# Editing a minibinder against a ParE toxin

The target is the ParE toxin of the parDE type II toxin-antitoxin system from Methanosarcinales.

Target sequence: MYEIVFTRKASNSVKLFQKSHKEKLKETLIKLRENPFICPYKKINGETNIYRIRIGKYRVIYEVNNDRKRIVIVKIDKRNKVYEGW

Starting binder sequence: MSEYEELAAFLDAQGIELSDDEIREVLRALREIAEDDFDDLDVGDEVGYNPVEGIVRDKRTDPDDPRRVSVDIGAPDDPDGPRLRLRFENPQ

In silico complex, binder last:
């Protein structure tokens, strides 16, 4: 089971989330701890073991470190074209 | 050929056996990636949903209707093999 660690940048982003988005993030992270590829993902080009998934209208970028059994939540981004006008 | 039939052929060519419900779930997942990230996807990008992996082989915009777009996904090591073409409206 992987340990979840947040960067300062990612942690600060989560502080701004609505309650429902925080709950969905928590549910998804629980699943990632068992299987880092349990969600539909895009691999980040030019990087080793860095992936992007969707949680609601947010994109979560994370790094998988298999040697340390660690997932680092690197960045959380609101880039969703469905909500361009917000 | 339907998107389900294209995905089934794609999986069969790779020896991946999934139930009908699992194939539909993979199709929904890959479509979600393509729809959410269409502007950010490039040819050569890797996408996946365990146990399925794919490479973006093409992106198209309908010349008569720029909201109608498609993304082709193929096997990582088989550029000439079966592809899944996902068609959707890109909300602008």
């Amino acid at each position: 089971m992987y340990e979840i660690v947040f960067t300062r940048k990612a942690s600060n982003s989560v502080k701004l989330f609505q309650k429902s988005h925080k709950e969905k993030l928590k549910e998804t992270l629980i699943k990632l701890r068992e299987n880092p590829f349990i969600c539909p993902y895009k691999k980040i080009n030019g990087e080793t073991n860095i992936y992007r998934i969707r949680i609601g209208k947010y994109r979560v970028i994370y790094e998988v470190n298999n040697d340390r059994k660690r997932i680092v939540i690197v960045k959380i981004d609101k880039r969703n074209k469905v909500y361009e006008g917000w | 050929m339907s998107e389900y039939e294209e995905l089934a052929a794609f999986l069969d060519a790779q020896g991946i056996e999934l139930s009908d419900d699992e194939i539909r779930e993979v199709l929904r997942a890959l479509r979600e990636i393509a729809e959410d990230d269409f502007d950010d996807l490039d040819v050569g990008d890797e996408v996946g949903y365990n146990p399925v992996e794919g490479i973006v082989r093409d992106k198209r915009t309908d010349p008569d209707d720029p909201r109608r777009v498609s993304v082709d996904i193929g096997a990582p090591d088989d550029p000439d093999g079966p592809r899944l073409r996902l068609r959707f409206e890109n909300p602008q």

Every structure and effect described here is computed, reflecting how a predictive model rates the interface rather than any measurement.

## 1. A29I and G48L

In the starting binder, the first template, Ala29 of helix 2 rests on target Pro40, and Gly48 of strand 1 hydrogen-bonds backbone to backbone with target Tyr41. The mutant is predicted to be strongly deleterious. No reliable binding arrangement emerges; either larger side chain could crowd a close fit.

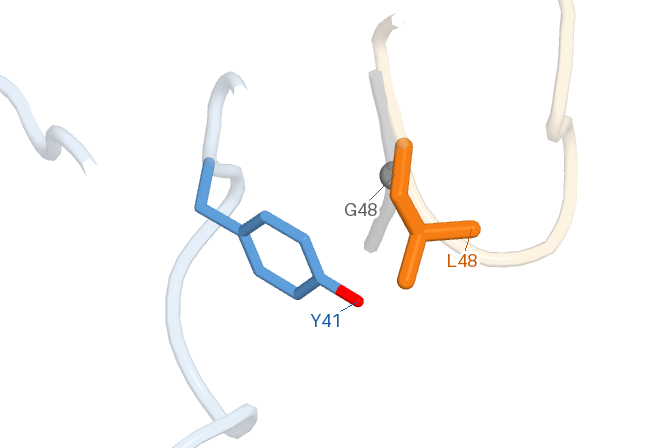
G48L beside target Tyr41, with the old side chain gray, the new one orange and target residues blue. Dashes in these pictures mark polar contacts in a single prediction; some don't hold up in repeat predictions, and the text doesn't count them.

## 2. G44R and Y49R

On binder strand 1, Gly44 has no consistent target contact, while Tyr49 lies against target Ile38, Cys39 and Pro40. This pair comes out far behind in the prediction. Its placement is uncertain. Arginine may suit that nonpolar patch poorly, though G44R could also contribute.

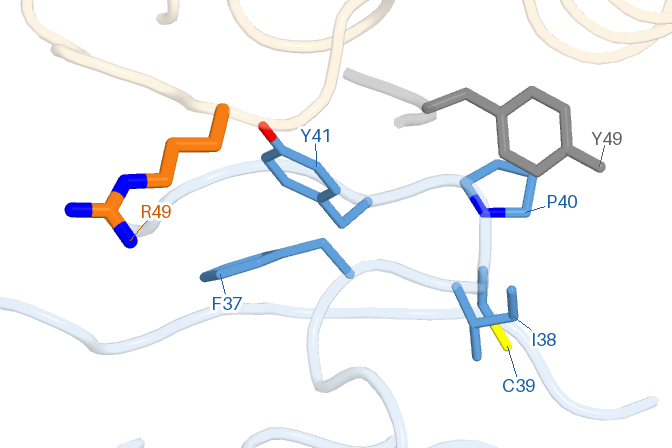
Y49R, overlaid on the template's pose, with target Phe37 through Tyr41.

## 3. Q92M

Gln92, the binder's last residue, makes no lasting contact with the target. The edit is predicted to be neutral. Methionine also stays unengaged, and although binder Asp36 stops packing against target Arg54, that appears to cost little.

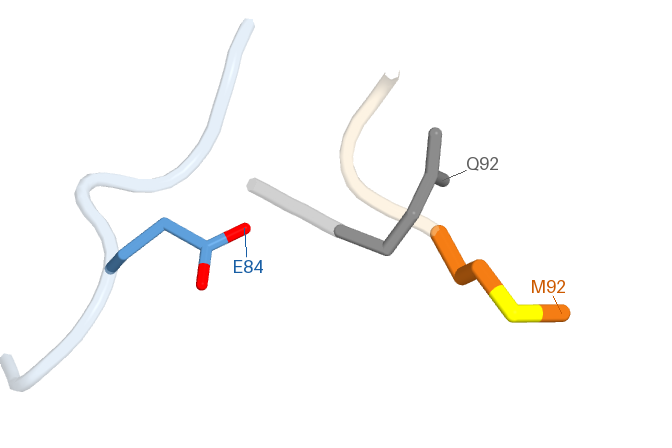
Q92M with target Glu84.

## 4. G48M

This edit alone replaces binder Gly48, the backbone partner of target Tyr41. The prediction puts the mutant far behind, with no dependable docking. Methionine could form the same backbone bond, so the likely problem is room for a side chain, or the loss of a backbone shape that glycine permits.

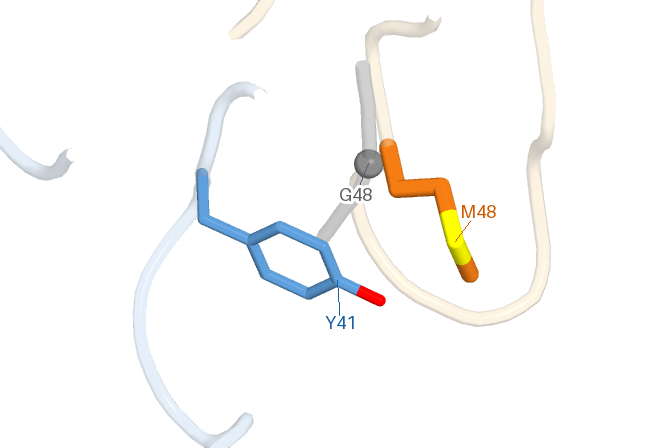
G48M with target Tyr41.

## 5. L41T

Leu41, in the binder loop after helix 2, leans on target Lys42. Mutant and template come out about level in the prediction. The shorter threonine only grazes the lysine, suggesting that this packing is dispensable.

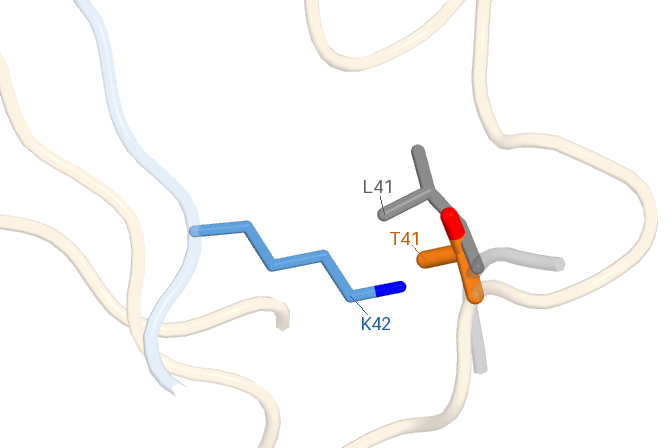
L41T with target Lys42.

## 6. V47Y

Val47 of binder strand 1 also presses against target Lys42. Tyrosine here is predicted to be deleterious. The model cannot place the mutant confidently, perhaps because the ring is too bulky for a spot where valine meets the lysine's hydrocarbon stem.

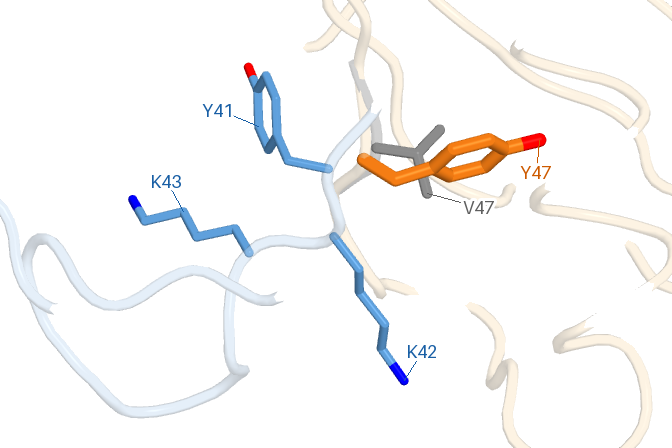
V47Y with target Tyr41, Lys42 and Lys43.

## 7. E46D and V47Q

Binder Glu46 pairs its backbone with target Lys43 and packs against it, while Val47 contacts target Lys42. Together the edits are predicted to be strongly deleterious. No trustworthy complex results. Aspartate favors strands poorly and glutamine makes a nonpolar contact polar, so either could unsettle the pairing.

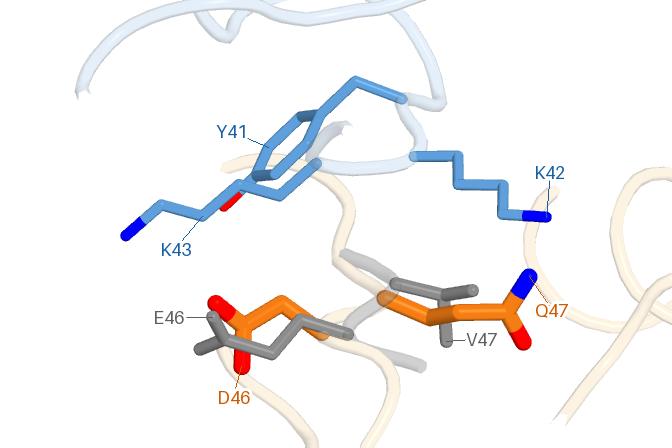
E46D and V47Q with target Tyr41, Lys42 and Lys43.

## 8. D39Q and V47L

Asp39 of binder helix 2 forms a salt bridge with target Lys81, and Val47 sits against target Lys42. The predicted effect is neutral. Gln39 gives up the bridge, while Leu47 keeps the packing. The bridge seems expendable, and a medium-sized aliphatic side chain apparently suffices at 47.

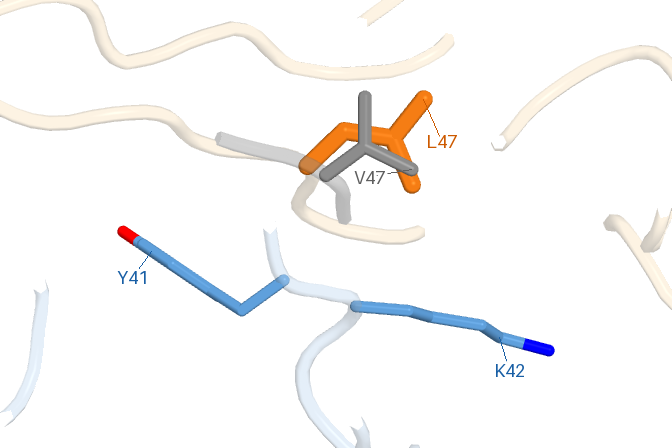
V47L with target Tyr41 and Lys42.

## 9. I33V and G48E

Ile33 of binder helix 2 covers target Pro40 and Tyr41, and Gly48 bonds to the Tyr41 backbone. The mutant falls far behind in the prediction, without a settled binding mode. Losing the glycine could account for this, as in mutant 4, leaving valine's effect unknown.

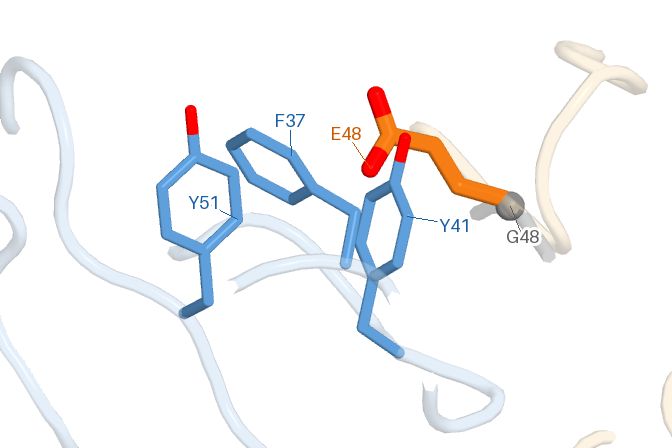
G48E, overlaid on the template's pose, with target Phe37, Tyr41 and Tyr51.

## 10. D39L and E46R

Binder Asp39 bridges to target Lys81, and Glu46 lies along target Lys43. This combination is predicted to be neutral. Leu39 loses the bridge, but Arg46 keeps both the backbone bond and the packing despite bringing like charges together. Binder Glu53 also gains a hydrogen bond to target Tyr41. Backbone pairing probably matters more than charge at 46.

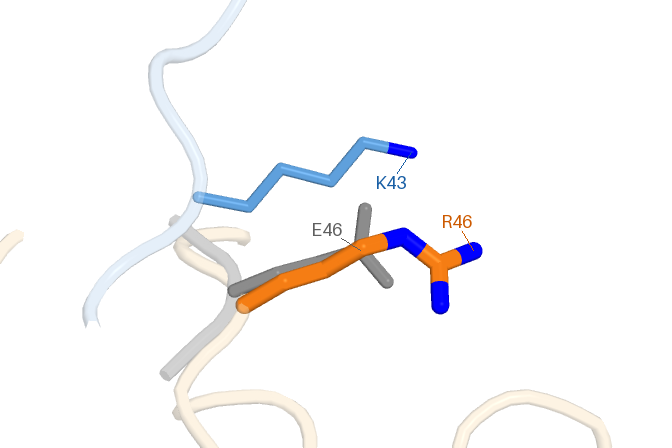
E46R with target Lys43.

## 11. D40E and G48S

Asp40 of binder helix 2 makes a backbone hydrogen bond to target Lys42 and a salt bridge with target Arg79; Gly48 pairs with target Tyr41. The prediction is strongly deleterious, and the binder's position becomes uncertain. Even serine may be unable to replace the glycine, although D40E could share the blame.

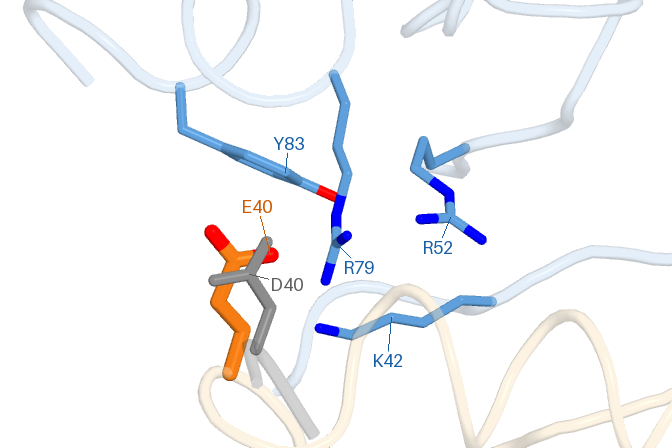
D40E with target Lys42, Arg52, Arg79 and Tyr83.

## 12. D37R and P91V

Asp37 of binder helix 2 forms salt bridges with target Arg52 and Arg59, whereas Pro91, near the binder's end, has no steady partner. The mutant comes out far behind in the prediction. No convincing complex forms. Repulsion between the new arginine and the target's arginines is the likelier cause, though neither edit is tested alone.

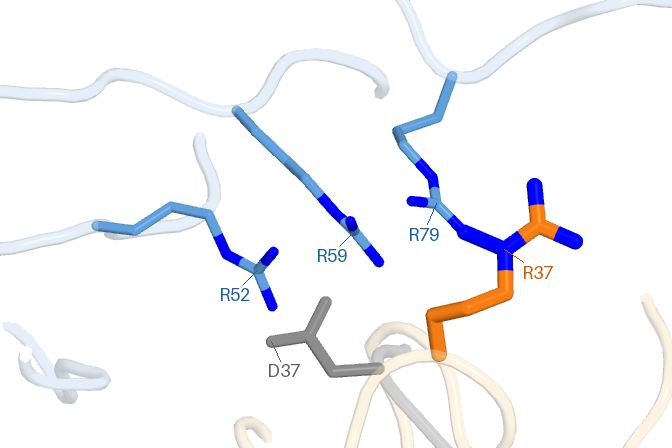
D37R with target Arg52, Arg59 and Arg79.

## 13. D39E and V47A

These edits replace binder Asp39, which pairs with target Lys81, and Val47, which contacts target Lys42. They are predicted to be deleterious, leaving the docking unresolved. Since position 39 has tolerated larger changes, the likelier explanation is that alanine is too small to pack well at 47.

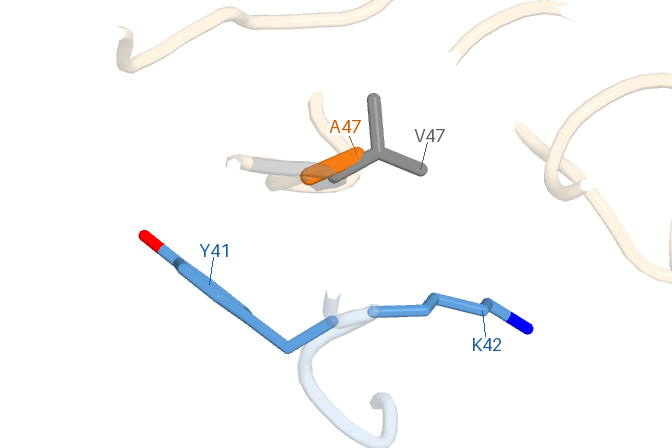
V47A with target Tyr41 and Lys42.

## 14. E46W and Y49L

Binder Glu46 runs alongside target Lys43, and Tyr49 covers target Ile38, Cys39 and Pro40. The mutant trails the template in the prediction and cannot be placed reliably. Leucine may cover the patch less well than a ring does, or tryptophan may crowd the strand pairing.

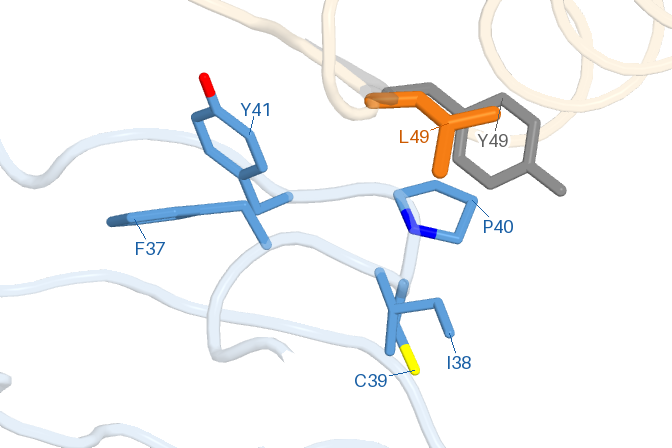
Y49L with target Phe37 through Tyr41.

## 15. L30Y and D45N

Leu30 of binder helix 2 has no stable target contact. Asp45 of strand 1 packs and forms a salt bridge with target Lys42, and hydrogen-bonds to target Asn45. The pair is predicted to be beneficial and becomes the template. Tyr30 remains unengaged, the binder's new Asn45 only brushes the old partners, and binder Ile33 loses its packing on target Tyr41. These contacts do not explain the gain.

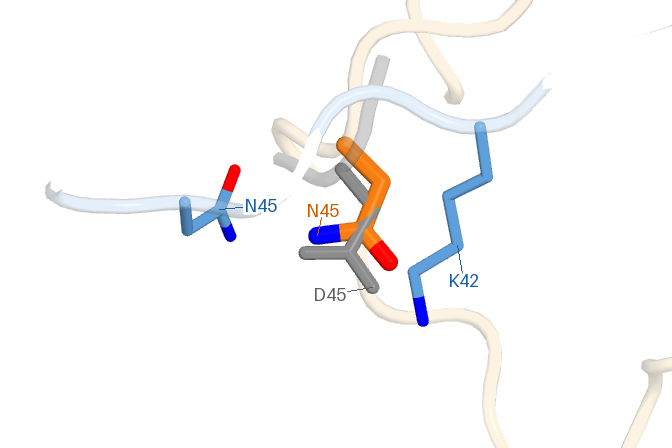
D45N with target Lys42 and Asn45.

## 16. D40M and E53R

In this template, binder Asp40 makes a backbone hydrogen bond to target Lys42, and Glu53 of strand 2 skims target Tyr41. The mutant comes out ahead in the prediction, so both edits carry forward.

Met40 packs against target Tyr83 in place of that bond, while Arg53 still only skims Tyr41. Binder Asp36 gains a salt bridge to target Arg52 and loses its packing on Arg54. Binder Asp37 gains a bridge to target Lys42 and a hydrogen bond to Tyr83. Methionine against an aromatic ring may help seat the helix, but the credit cannot be divided between the edits.

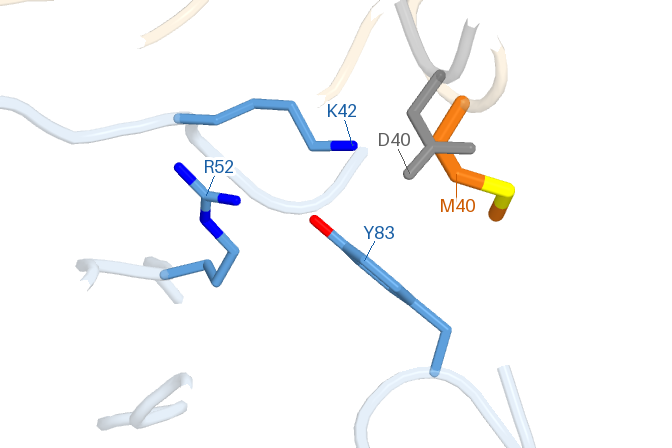
D40M with target Lys42, Arg52 and Tyr83.

## 17. P51Q

Pro51, in the binder loop after strand 1, has no persistent target contact. Glutamine is predicted to be beneficial and joins the template.

It makes no steady contact itself, but binder Asn50 gains a hydrogen bond to target Asn35, binder Asp37 packs against target Arg52, and Met40 makes the backbone bond to target Lys42. Packing is lost between binder Glu46 and target Tyr41, and between Asn50 and target Phe37. Removing proline's constraint may let the loop settle differently.

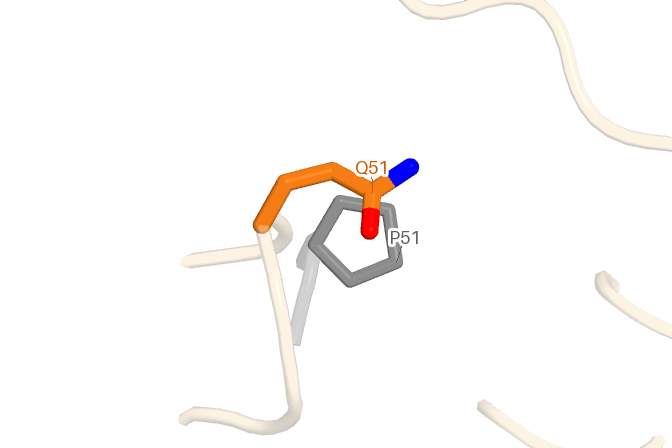
P51Q, with no target residue near enough to draw.

## 18. D39N and T61V

Binder Asp39 now only brushes target Arg79, and Thr61 of strand 2 has no regular target contact. The prediction is neutral, and the template stays. Neither new residue engages the target steadily, which fits peripheral roles for both.

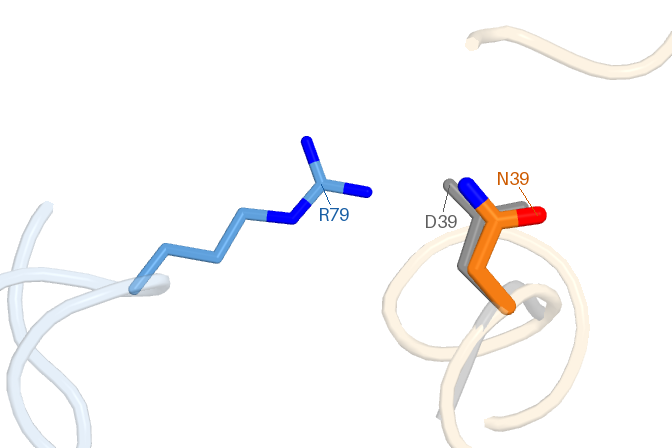
D39N with target Arg79.

## What the target wants from a binder

The best design is mutant 17, carrying L30Y, D40M, D45N, P51Q and E53R. It comes out far ahead of the start, with a confidently predicted interface.

Final binder sequence: MSEYEELAAFLDAQGIELSDDEIREVLRAYREIAEDDFDMLDVGNEVGYNQVRGIVRDKRTDPDDPRRVSVDIGAPDDPDGPRLRLRFENPQ

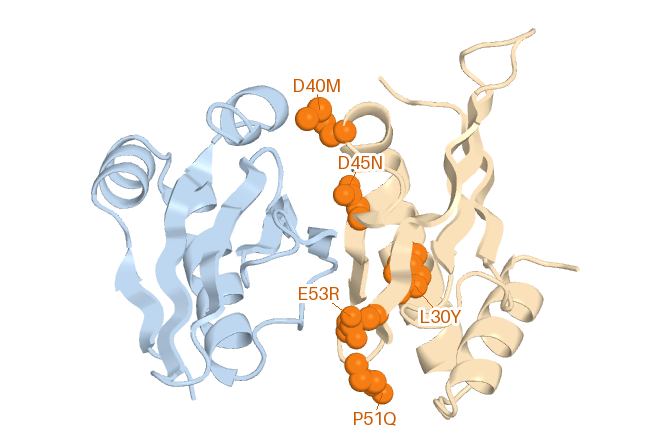
The final complex, with the target pale blue, the binder pale orange and side chains that differ from the start as orange spheres.

The predictions favor a binder strand whose positions 46 and 48 pair with the backbone of target Lys43 and Tyr41, with Asn50 continuing onto target Phe37 and Asn35. They favor glycine at 48, valine or leucine at 47 against target Lys42, and probably tyrosine at 49 over target Ile38 and Pro40. Position 46 accepts glutamate or arginine, and the following loop fares better with glutamine than proline at 51.

On helix 2, the favored design keeps acidic Glu32, Asp36 and Asp37 facing the target's basic Arg54, Arg52, Arg59 and Lys42. Nonpolar Ala29 and Ile33 cover target Pro40, and Met40 meets target Tyr83. Binder positions 39, 41, 61 and 92 appear more forgiving.

The predictions argue most clearly against replacing Gly48 or putting tyrosine at 47. On the weaker evidence of paired edits, they also discourage a very small or polar residue at 47, loss of the ring at 49 and a positive charge at 37.